An arginine near the end of the target's chain marked one edge of this binding site, offering a long side chain to lie against and a charged tip for hydrogen bonds. The target was a SnoaL-like domain-containing protein from Actinomycetes, and the binder was a 72-residue minibinder. Nothing was measured in a laboratory: every structure was computed, and every effect was judged from a modelled interface.

Target sequence: MTTAVETTLAHFNAWTGGDFEEALRHVSPDVVCDTPNGTLTGPEAYRGFMGPFAASLRSSKLLAAFGDDHQALIMYDAETALVADAPGAELHTVRDGLITSIKIIFDRQPFVEARRS

Starting binder sequence: GPFARLSPSLRRQADARVARQKSPEAEFRELGEFYRVAEKIIADARAEGVSPEVIREVNDEFALAWTHVAMP

In silico complex, binder last:
Amino acid sequence: MTTAVETTLAHFNAWTGGDFEEALRHVSPDVVCDTPNGTLTGPEAYRGFMGPFAASLRSSKLLAAFGDDHQALIMYDAETALVADAPGAELHTVRDGLITSIKIIFDRQPFVEARRS
Amino acid sequence: GPFARLSPSLRRQADARVARQKSPEAEFRELGEFYRVAEKIIADARAEGVSPEVIREVNDEFALAWTHVAMP
């Protein structure tokens, strides 16, 4: 039996480890992703949002992971090619071993500033 | 930029992809297509023998373009 945290961590380890295809195997075809810029539906839209971030990732550190049978909450630090300090938090809902809902919280301002330099 | 280090055909494709002029809302809804096109350009560059260093730089340029839509 796989808990929500186990699914979320497998997904996190995959995309931070450079294997976004493996990360997507944990994502439901009906996934809904809520981001600071809006809502994305389906794995392809999610890939378009998260894939470029993952491809630019230089390092990451999981800070905390908590959850129950249905939800997981993680927080992490990240360094990307564009932003040296890009922490994020994600709340996942998991059903039948697949992530069906993702809410991502992060600060957009460092990315805005990186474009201007 | 790093696109200059691609073959002329791939450079044109990469330049065209980042030069999009749709509204920010339309671009956000089409993030999946943006990245799929970018991934294909990267795959084609690898098949042409482009070095891993240039591939990384090209990916970083696509990530920069992506921030204009994903992080407005």
């Amino acid at each position: 039996m796989t808990t929500a945290v186990e699914t979320t961590l497998a997904h996190f380890n995959a995309w931070t480890g450079g294997d976004f295809e493996e990360a997507l195997r944990h994502v439901s075809p009906d996934v809904v992703c809520d981001t600071p810029n809006g809502t994305l539906t389906g794995p392809e839209a999610y890939r378009g949002f998260m894939g470029p971030f993952a491809a630019s990732l230089r390092s990451s550190k999981l800070l905390a992971a908590f959850g129950d049978d249905h939800q997981a909450l993680i927080m992490y630090d990240a360094e990307t090619a564009l932003v040296a300090d890009a922490p994020g938090a994600e709340l996942h809902t998991v059903r039948d071993g697949l992530i069906t809902s993702i809410k991502i919280i992060f600060d957009r301002q460092p990315f805005v500033e990186a474009r201007r330099s | 930029g790093p696109f200059a280090r691609l073959s002329p055909s791939l450079r044109r494709q990469a330049d065209a992809r980042v030069a999009r002029q749709k509204s920010p809302e339309a671009e956000f809804r089409e993030l999946g297509e943006f990245y799929r096109v970018a991934e294909k350009i990267i795959a084609d560059a690898r098949a042409e023998g482009v070095s891993p260093e240039v591939i990384r730089e090209v990916n970083d340029e696509f990530a920069l373009a992506w921030t204009h839509v994903a992080m407005p």

That arginine, the target's Arg115, met the end of the binder's third helix and its short tail. The binder's second helix lay across the target's Gly48, Phe49 and Pro52. Each step below made replacements in the baseline, meaning the best binder so far.

The first step combined N59Q and H68Y in the third helix. Asn59 had only grazed the target's Ala55, while His68 had packed against the target's Arg115 and hydrogen-bonded to it. Predicted affinity rose sharply, and this design became the baseline. Gln59 still only grazed Ala55, and Tyr68 kept the packing without the hydrogen bond. Elsewhere, the binder's Phe28 reached the target's Phe49, and its Glu39 lost a salt bridge to the target's Arg47. A broad aromatic ring may suit arginine's flat, charged end, although neither replacement was tested alone.

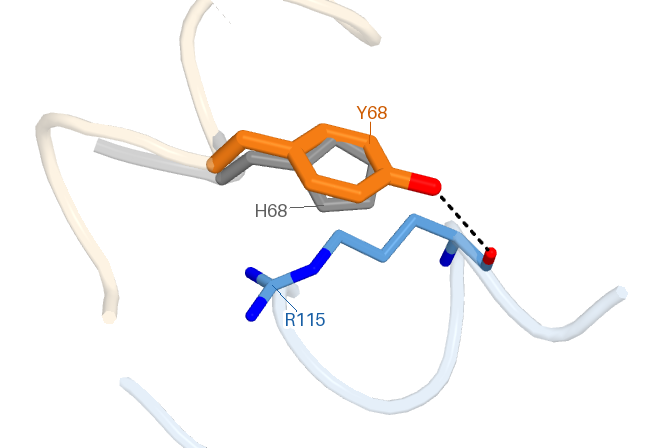
H68Y beside the target's Arg115, with the old side chain gray, the new one orange and target residues blue. Each close-up shows one of several predicted models, with close polar atoms joined by dashes; a bond that most other predictions lack is treated as absent in the text.

Next came Y68N and M71F. Tyr68 had rested on the target's Arg115, and Met71, in the tail, had nestled against the target's Phe106, Arg108 and Phe111 while its backbone bonded to Arg115. Predicted affinity fell steeply, and the baseline stood. The variant could not be placed reliably on the target, so its contacts were unknown. Losing the ring at position 68 was a plausible cause, but the tail had changed too.

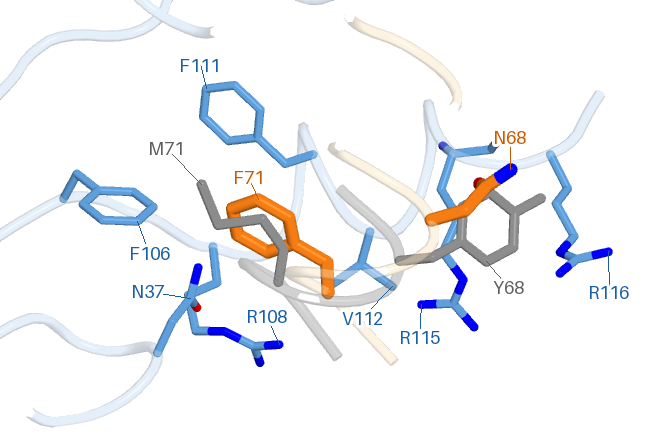
M71F and Y68N near the target's Phe106, Arg108, Phe111 and Arg115.

The third step made A4R, R17Y and R36Q. Ala4, in the opening loop, and Arg17, in the first helix, had no lasting target contact; Arg36, in the second helix, had a salt bridge to the target's Glu44. Predicted affinity rose, and all three were carried forward. Arg4 and Tyr17 stayed clear of the target, Gln36 merely brushed Glu44, and the binder's Glu39 regained its bridge to the target's Arg47, along with an approach to the like-charged Glu21. The bridge to Glu44 seemed dispensable, but the contacts did not clearly explain the gain.

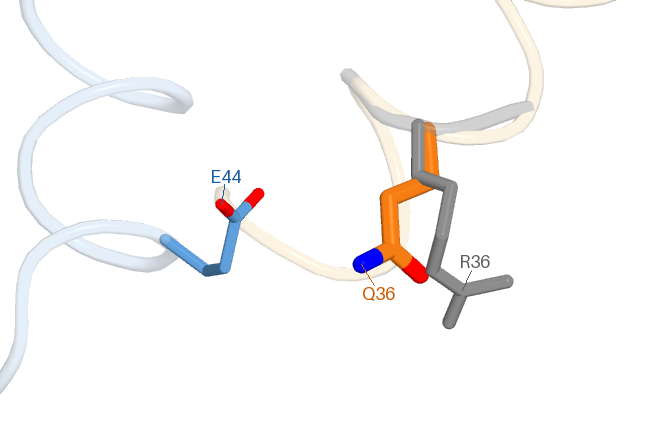
R36Q beside the target's Glu44.

L31S, Q36F and Y68F followed. Leu31, in the second helix, had covered the target's Gly48 and Phe49, Gln36 had brushed its Glu44, and Tyr68 had lain on its Arg115. The result was a large fall in predicted affinity, and the variant was dropped. Ser31 reached only Gly48, Phe36 made no lasting contact, and Phe68 still packed on Arg115. The binder's Trp66 also lost a hydrogen bond to the Gly48 backbone. A small polar serine probably covered this greasy patch poorly, though the missing hydroxyl at position 68 could also have mattered.

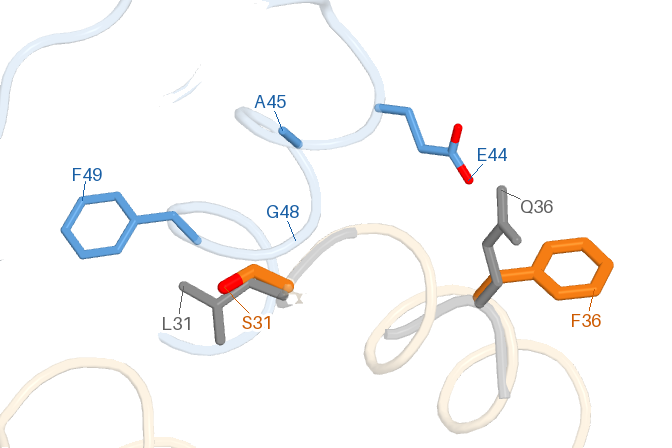
L31S and Q36F with the target's Glu44, Ala45, Gly48 and Phe49.

Step five tried F28L and Y35L in the second helix. Phe28 had spread over the target's Thr35, Asn37, Gly38, Leu40 and Phe49, and Tyr35 over its Arg47, Gly48, Gly51 and Pro52. Predicted affinity fell, so neither was kept. Leu28 retained only Gly38 and Leu40, and Leu35 lost Gly51. Glycines leave flat stretches of exposed backbone, which rings may have covered better than branched leucines did.

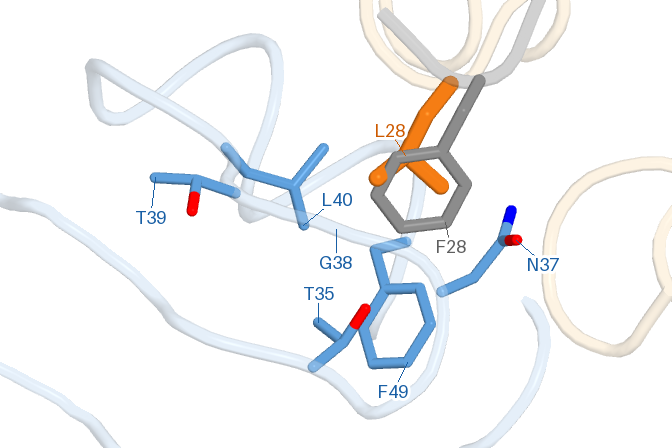
F28L with the target's Thr35, Asn37, Gly38, Leu40 and Phe49.

In the third helix, L64K was paired with T67Q. Leu64 had packed against the target's Leu82 and Arg115; Thr67 had touched its Phe111 and Arg115, bonding to the latter through the backbone. Predicted affinity dropped a long way, leaving the baseline in place. Lys64 scarcely reached Leu82 and no longer met Arg115. Gln67 added Leu82 but lost the backbone bond. The binder's Ala63 and Trp66 also gained contact with Leu82, suggesting that the helix had shifted at the expense of its hold on Arg115.

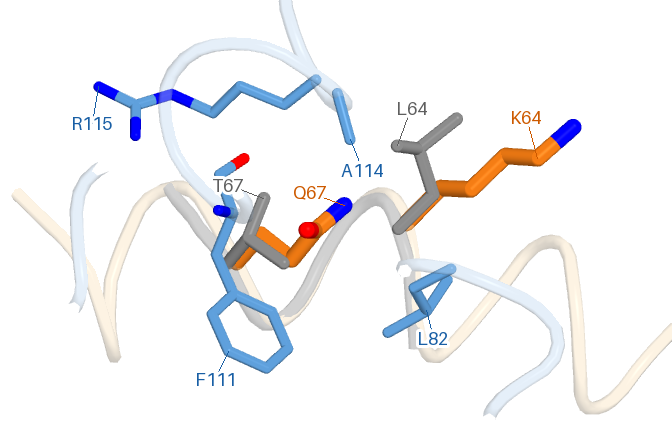
T67Q and L64K with the target's Leu82, Phe111, Ala114 and Arg115.

The seventh step introduced F28Y and A70V. Phe28 had covered the patch around the target's Gly38, and Ala70, in the third helix, had touched the target's Phe49 and made a backbone hydrogen bond to its Asn37. Predicted affinity held about level, and the baseline was retained. Tyr28 hydrogen-bonded to the target's Thr35 but lost Phe49, while Val70 kept Phe49 and lost the bond to Asn37. Gains and losses may have cancelled, and either ring appeared acceptable at position 28.

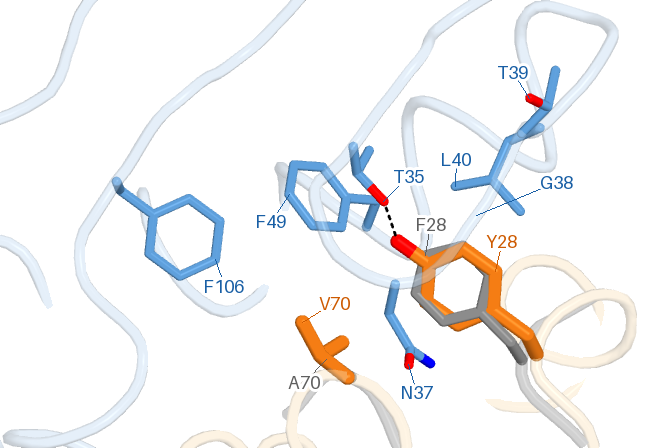
F28Y and A70V with the target's Thr35, Asn37, Gly38, Leu40 and Phe49.

Then came Q21L in the first helix and R56Q in the third. Neither old residue had a lasting target contact in the baseline, though Arg56 had sat near the target's Arg58 in the starting design. This time predicted affinity rose, and the pair entered the baseline. Leu21 remained off the interface, while Gln56 hydrogen-bonded to the backbone of the target's Ala55. A neutral amide could have supplied that bond while removing repulsion from Arg58, although an indirect contribution from Leu21 remained possible.

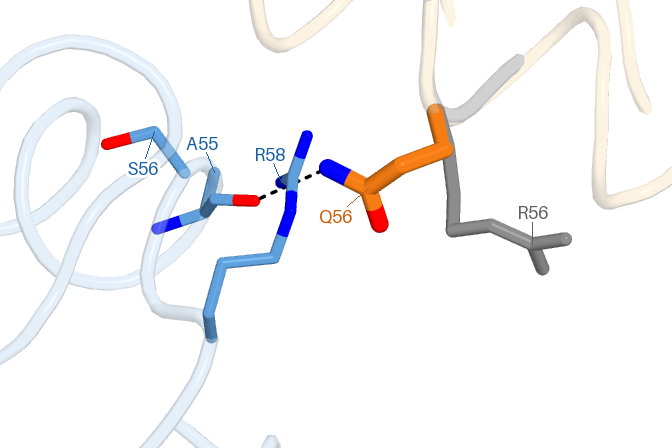
R56Q with the target's Ala55, Ser56 and Arg58.

Step nine combined G32K and W66M. Gly32, in the second helix, had lightly touched the target's Glu44, Ala45 and Gly48. Trp66, in the third, had packed against the target's Phe49, Pro52 and Phe53 and hydrogen-bonded to the backbone of Gly48 and Phe49. A fall in predicted affinity ruled the pair out. Lys32 lay against Glu44 without forming a salt bridge, and Met66 kept only Pro52. Methionine lacks both tryptophan's wide face and its ring NH donor, which probably accounted for the loss.

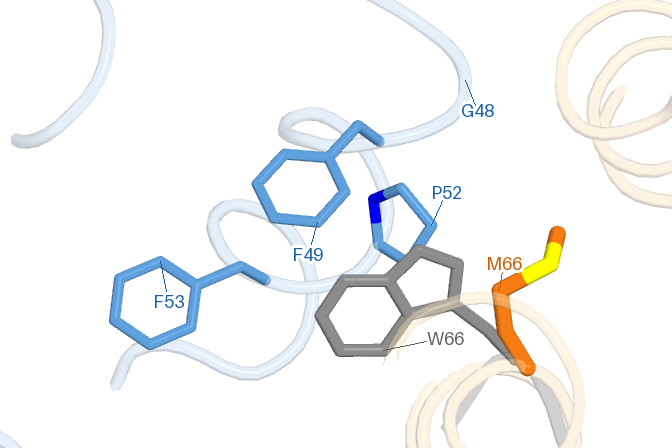
W66M with the target's Gly48, Phe49, Pro52 and Phe53.

Q59W and A63L were tried next in the third helix. Gln59 had by then settled against the target's Ala55, and Ala63 had only skimmed its Pro52, Ser56 and Leu82. Predicted affinity fell heavily, and both were discarded. Trp59 kept Ala55 and added a backbone hydrogen bond to Ser56, and Leu63 pressed on the residues alanine had skimmed. However, the binder's Trp66 lost the target's Phe53. The added bulk may have propped the helix away, so that new contacts came at the cost of a more useful one.

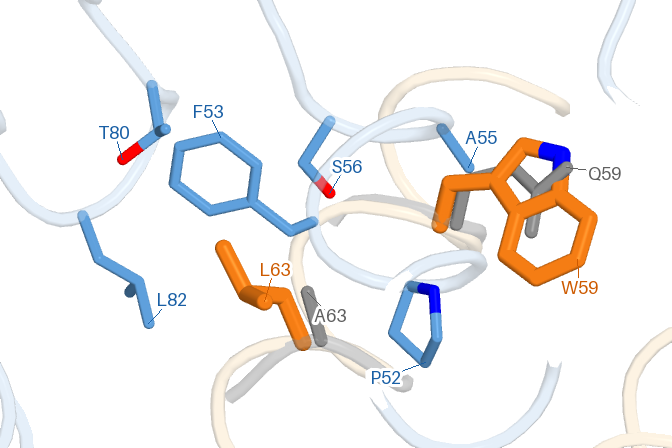
A63L and Q59W with the target's Pro52, Phe53, Ala55, Ser56 and Leu82.

The eleventh step made Y35F and M71F. Tyr35 had covered the target's Arg47, Gly48, Gly51 and Pro52, and Met71 its Phe106, Arg108 and Phe111. Predicted affinity fell, and the baseline stayed. Both phenylalanines kept their predecessors' contacts, but the binder's Thr67 lost a side-chain hydrogen bond it had been making to the target's Arg115. The contacts left the cause unclear; one possibility was that position 35 preferred a polar tip.

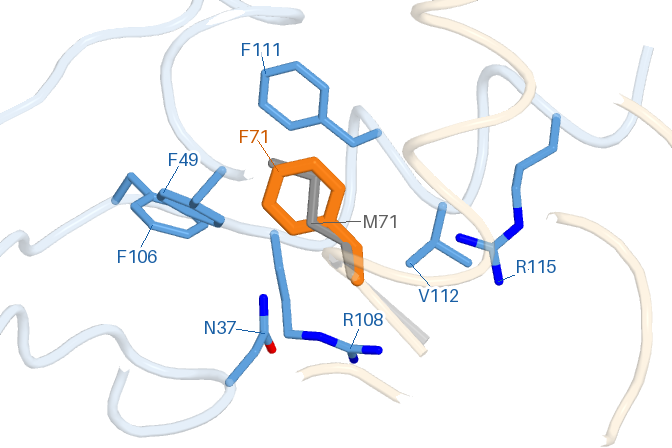
M71F with the target's Phe106, Arg108, Phe111 and Arg115.

F28D was then paired with A63P. Phe28 had lain on the patch around the target's Gly38 and Leu40, and Ala63 had skimmed its Pro52, Ser56 and Leu82. Predicted affinity plunged, and the variant was set aside. No dependable bound arrangement emerged. Aspartate would put a charge on a largely nonpolar surface, and proline tends to break a helix, so either could have been responsible.

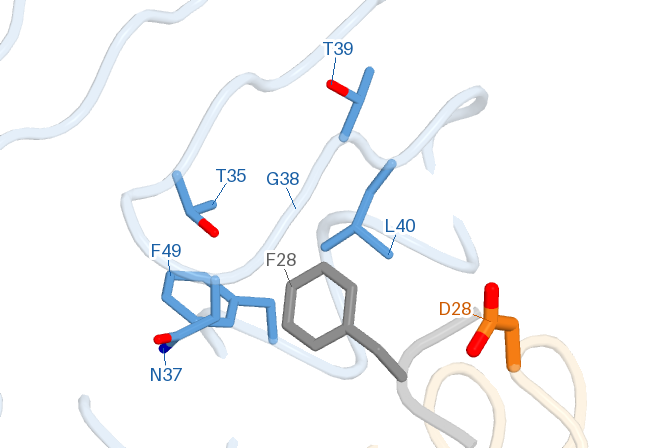
F28D, laid onto the baseline's pose, with the target's Thr35, Asn37, Gly38, Leu40 and Phe49.

Step thirteen made D60K and L64H in the third helix. Asp60 had formed a salt bridge with the target's Arg58 and touched its Ala81, while Leu64 had spanned its Leu82 and Arg115. There was a steep fall in predicted affinity, and neither was adopted. Lys60 kept only Ala81, and His64 only Arg115. The binder's Gln56 and Gln59 lost the target's Ala55, and its Thr67 lost the side-chain bond to Arg115. Reversing the charge opposite Arg58 and uncovering Leu82 probably loosened this helix.

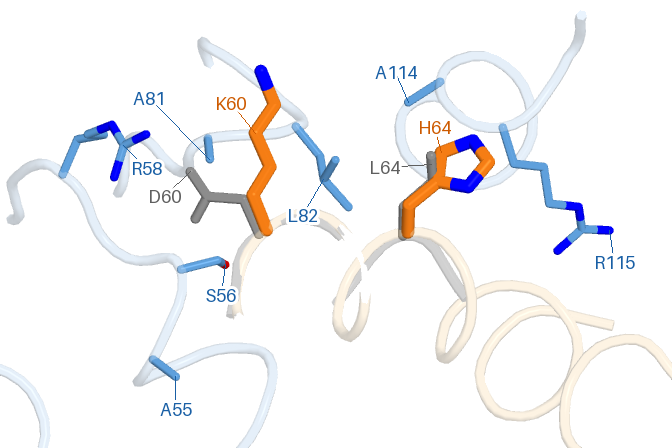
D60K and L64H with the target's Arg58, Ala81, Leu82 and Arg115.

Y35F was next combined with Q56R. Tyr35 had lain along the target's helix from Arg47 to Pro52, and Gln56 had bonded to the backbone of the target's Ala55. Predicted affinity fell markedly, so the baseline was unchanged. Phe35 preserved the packing, but Arg56 found no lasting partner. Together with step eight, this suggested that glutamine suited position 56 better than a positive charge near the target's Arg58, though Y35F may have shared the blame.

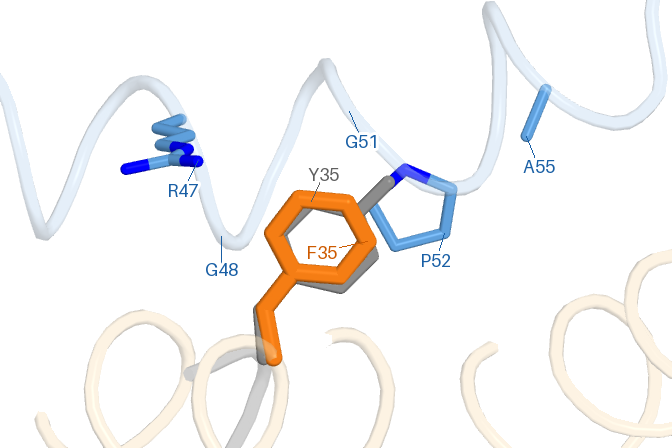
Y35F with the target's Arg47, Gly48, Gly51 and Pro52.

Step fifteen brought together Y35F, T67Y and M71F. Tyr35 had covered the target's Gly48 and Gly51, Met71 had met its Phe106, Arg108 and Phe111, and Thr67 had touched Phe111 and held Arg115 through both backbone and side chain. Predicted affinity fell far below the baseline's, and the set was rejected. Phe35 and Phe71 kept the old contacts, with Phe71 adding the target's Asn37. Tyr67 spread onto the target's Leu82, Val83 and Ala114 but made no hydrogen bond to Arg115, and the binder's Trp66 lost its bond to the target's Phe49. Since this fall exceeded that of step eleven, which differed only by T67Y, tyrosine was probably too bulky to preserve threonine's bonding geometry.

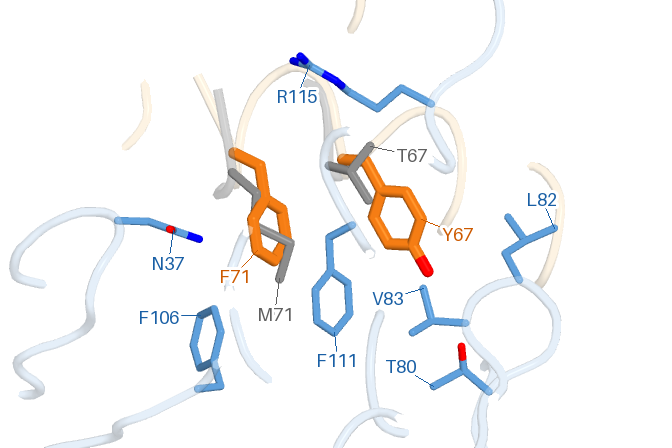
M71F and T67Y with the target's Leu82, Val83, Phe106, Phe111 and Arg115.

Q59F, W66F and Y68L came next. Gln59 had touched the target's Ala55, Trp66 had packed and hydrogen-bonded around its Phe49, and Tyr68 had rested on its Arg115. Predicted affinity suffered a large fall, and the baseline stood. Phe59 and Leu68 kept the same partners, but Phe66 touched only the target's Gly48 and Pro52, losing Phe49, Phe53 and the hydrogen bonds. As with methionine, a hydrophobic side chain alone seemed unable to stand in for tryptophan, although the other replacements may have contributed.

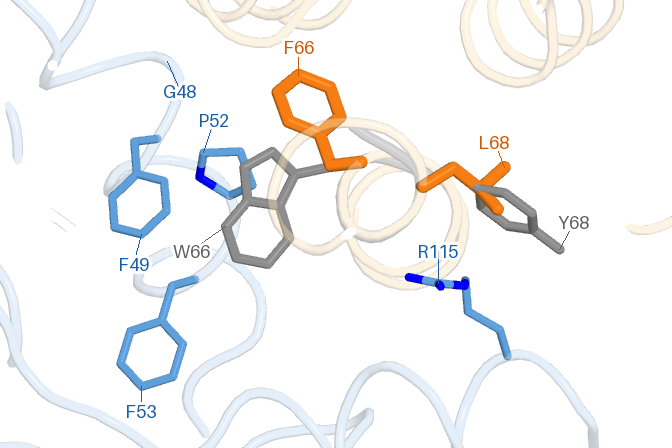
W66F and Y68L with the target's Gly48, Phe49, Pro52, Phe53 and Arg115.

The seventeenth step tried S9D and Y35R. Ser9, in the first helix, had no lasting target contact, and Tyr35 had covered the target's Arg47, Gly48, Gly51 and Pro52. Predicted affinity barely moved, and neither was carried forward. Asp9 stayed off the interface, and Arg35 kept all but Gly51. Leucine had made those same contacts in a design that fared worse, so arginine's flat, polar end may have mimicked something of tyrosine that leucine and phenylalanine lacked.

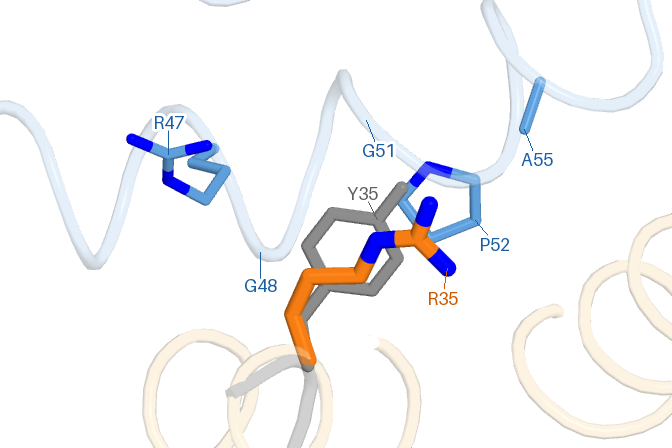
Y35R with the target's Arg47, Gly48, Gly51 and Pro52.

Step eighteen combined F34L, L64R and M71F. Phe34, in the second helix, had no lasting target contact; Leu64 had packed on the target's Leu82 and Arg115, and Met71 on its Phe106, Arg108 and Phe111. Predicted affinity was essentially unchanged, and the baseline was kept. Leu34 stayed clear, and Phe71 matched methionine's contacts. Unlike lysine or histidine, Arg64 retained both of leucine's partners, and it also bonded to the backbone of the target's Ala114, perhaps offsetting the binder's loss of the Thr67 side-chain bond to Arg115. Phe71 thus looked tolerable, pointing toward its companion replacements as the main causes of earlier falls.

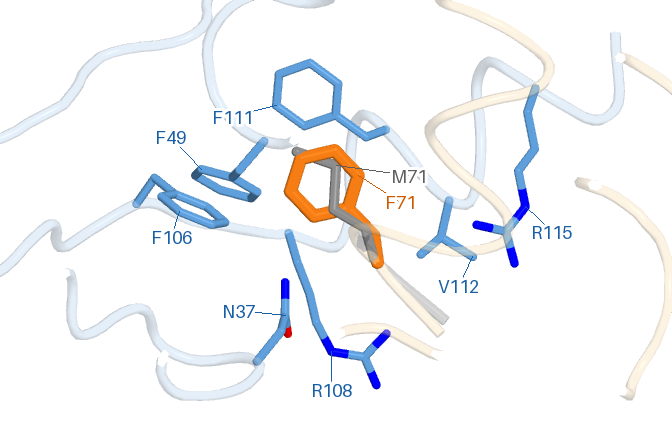
M71F with the target's Phe106, Arg108, Phe111 and Arg115.

The best design overall was the baseline set in step eight, carrying A4R, R17Y, Q21L, R36Q, R56Q, N59Q and H68Y. Its predicted affinity was far above the starting design's, and its interface was modelled with confidence.

Final binder sequence: GPFRRLSPSLRRQADAYVARLKSPEAEFRELGEFYQVAEKIIADARAEGVSPEVIQEVQDEFALAWTYVAMP

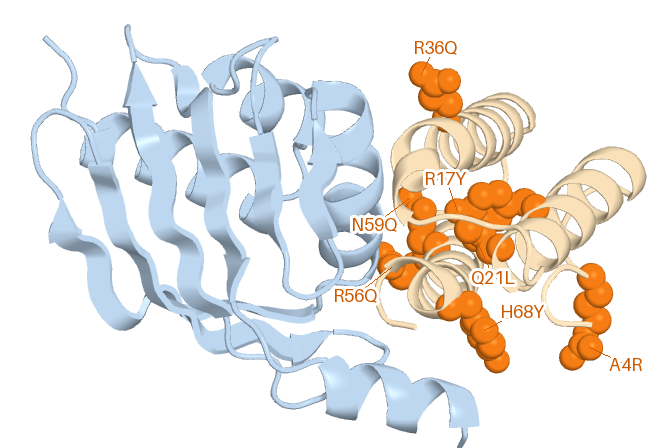
The whole final complex, with the target pale blue, the binder pale orange and side chains that differ from the start as orange spheres.

Although replacements were always tested in groups, the predictions favored a consistent pattern. Around the target's Gly38, Gly48, Phe49 and Pro52, they favored a binder with an aromatic ring at position 28, leucine at 31, tyrosine or arginine at 35, and tryptophan at 66 for both packing and backbone hydrogen bonds. Near the target's Ala55 and Arg58, they favored neutral glutamines at binder positions 56 and 59 and a negative charge at 60. Around the target's Arg115, they favored tyrosine at 68, a small hydrogen-bonding threonine at 67, methionine or possibly phenylalanine at 71, and leucine or arginine at 64 to reach the target's Leu82 as well. They argued against shrinking the side chains at 28, 31, 66 and 68, placing positive charge opposite the target's Arg58, putting proline in the third helix, and adding bulk at 59, 63 or 67.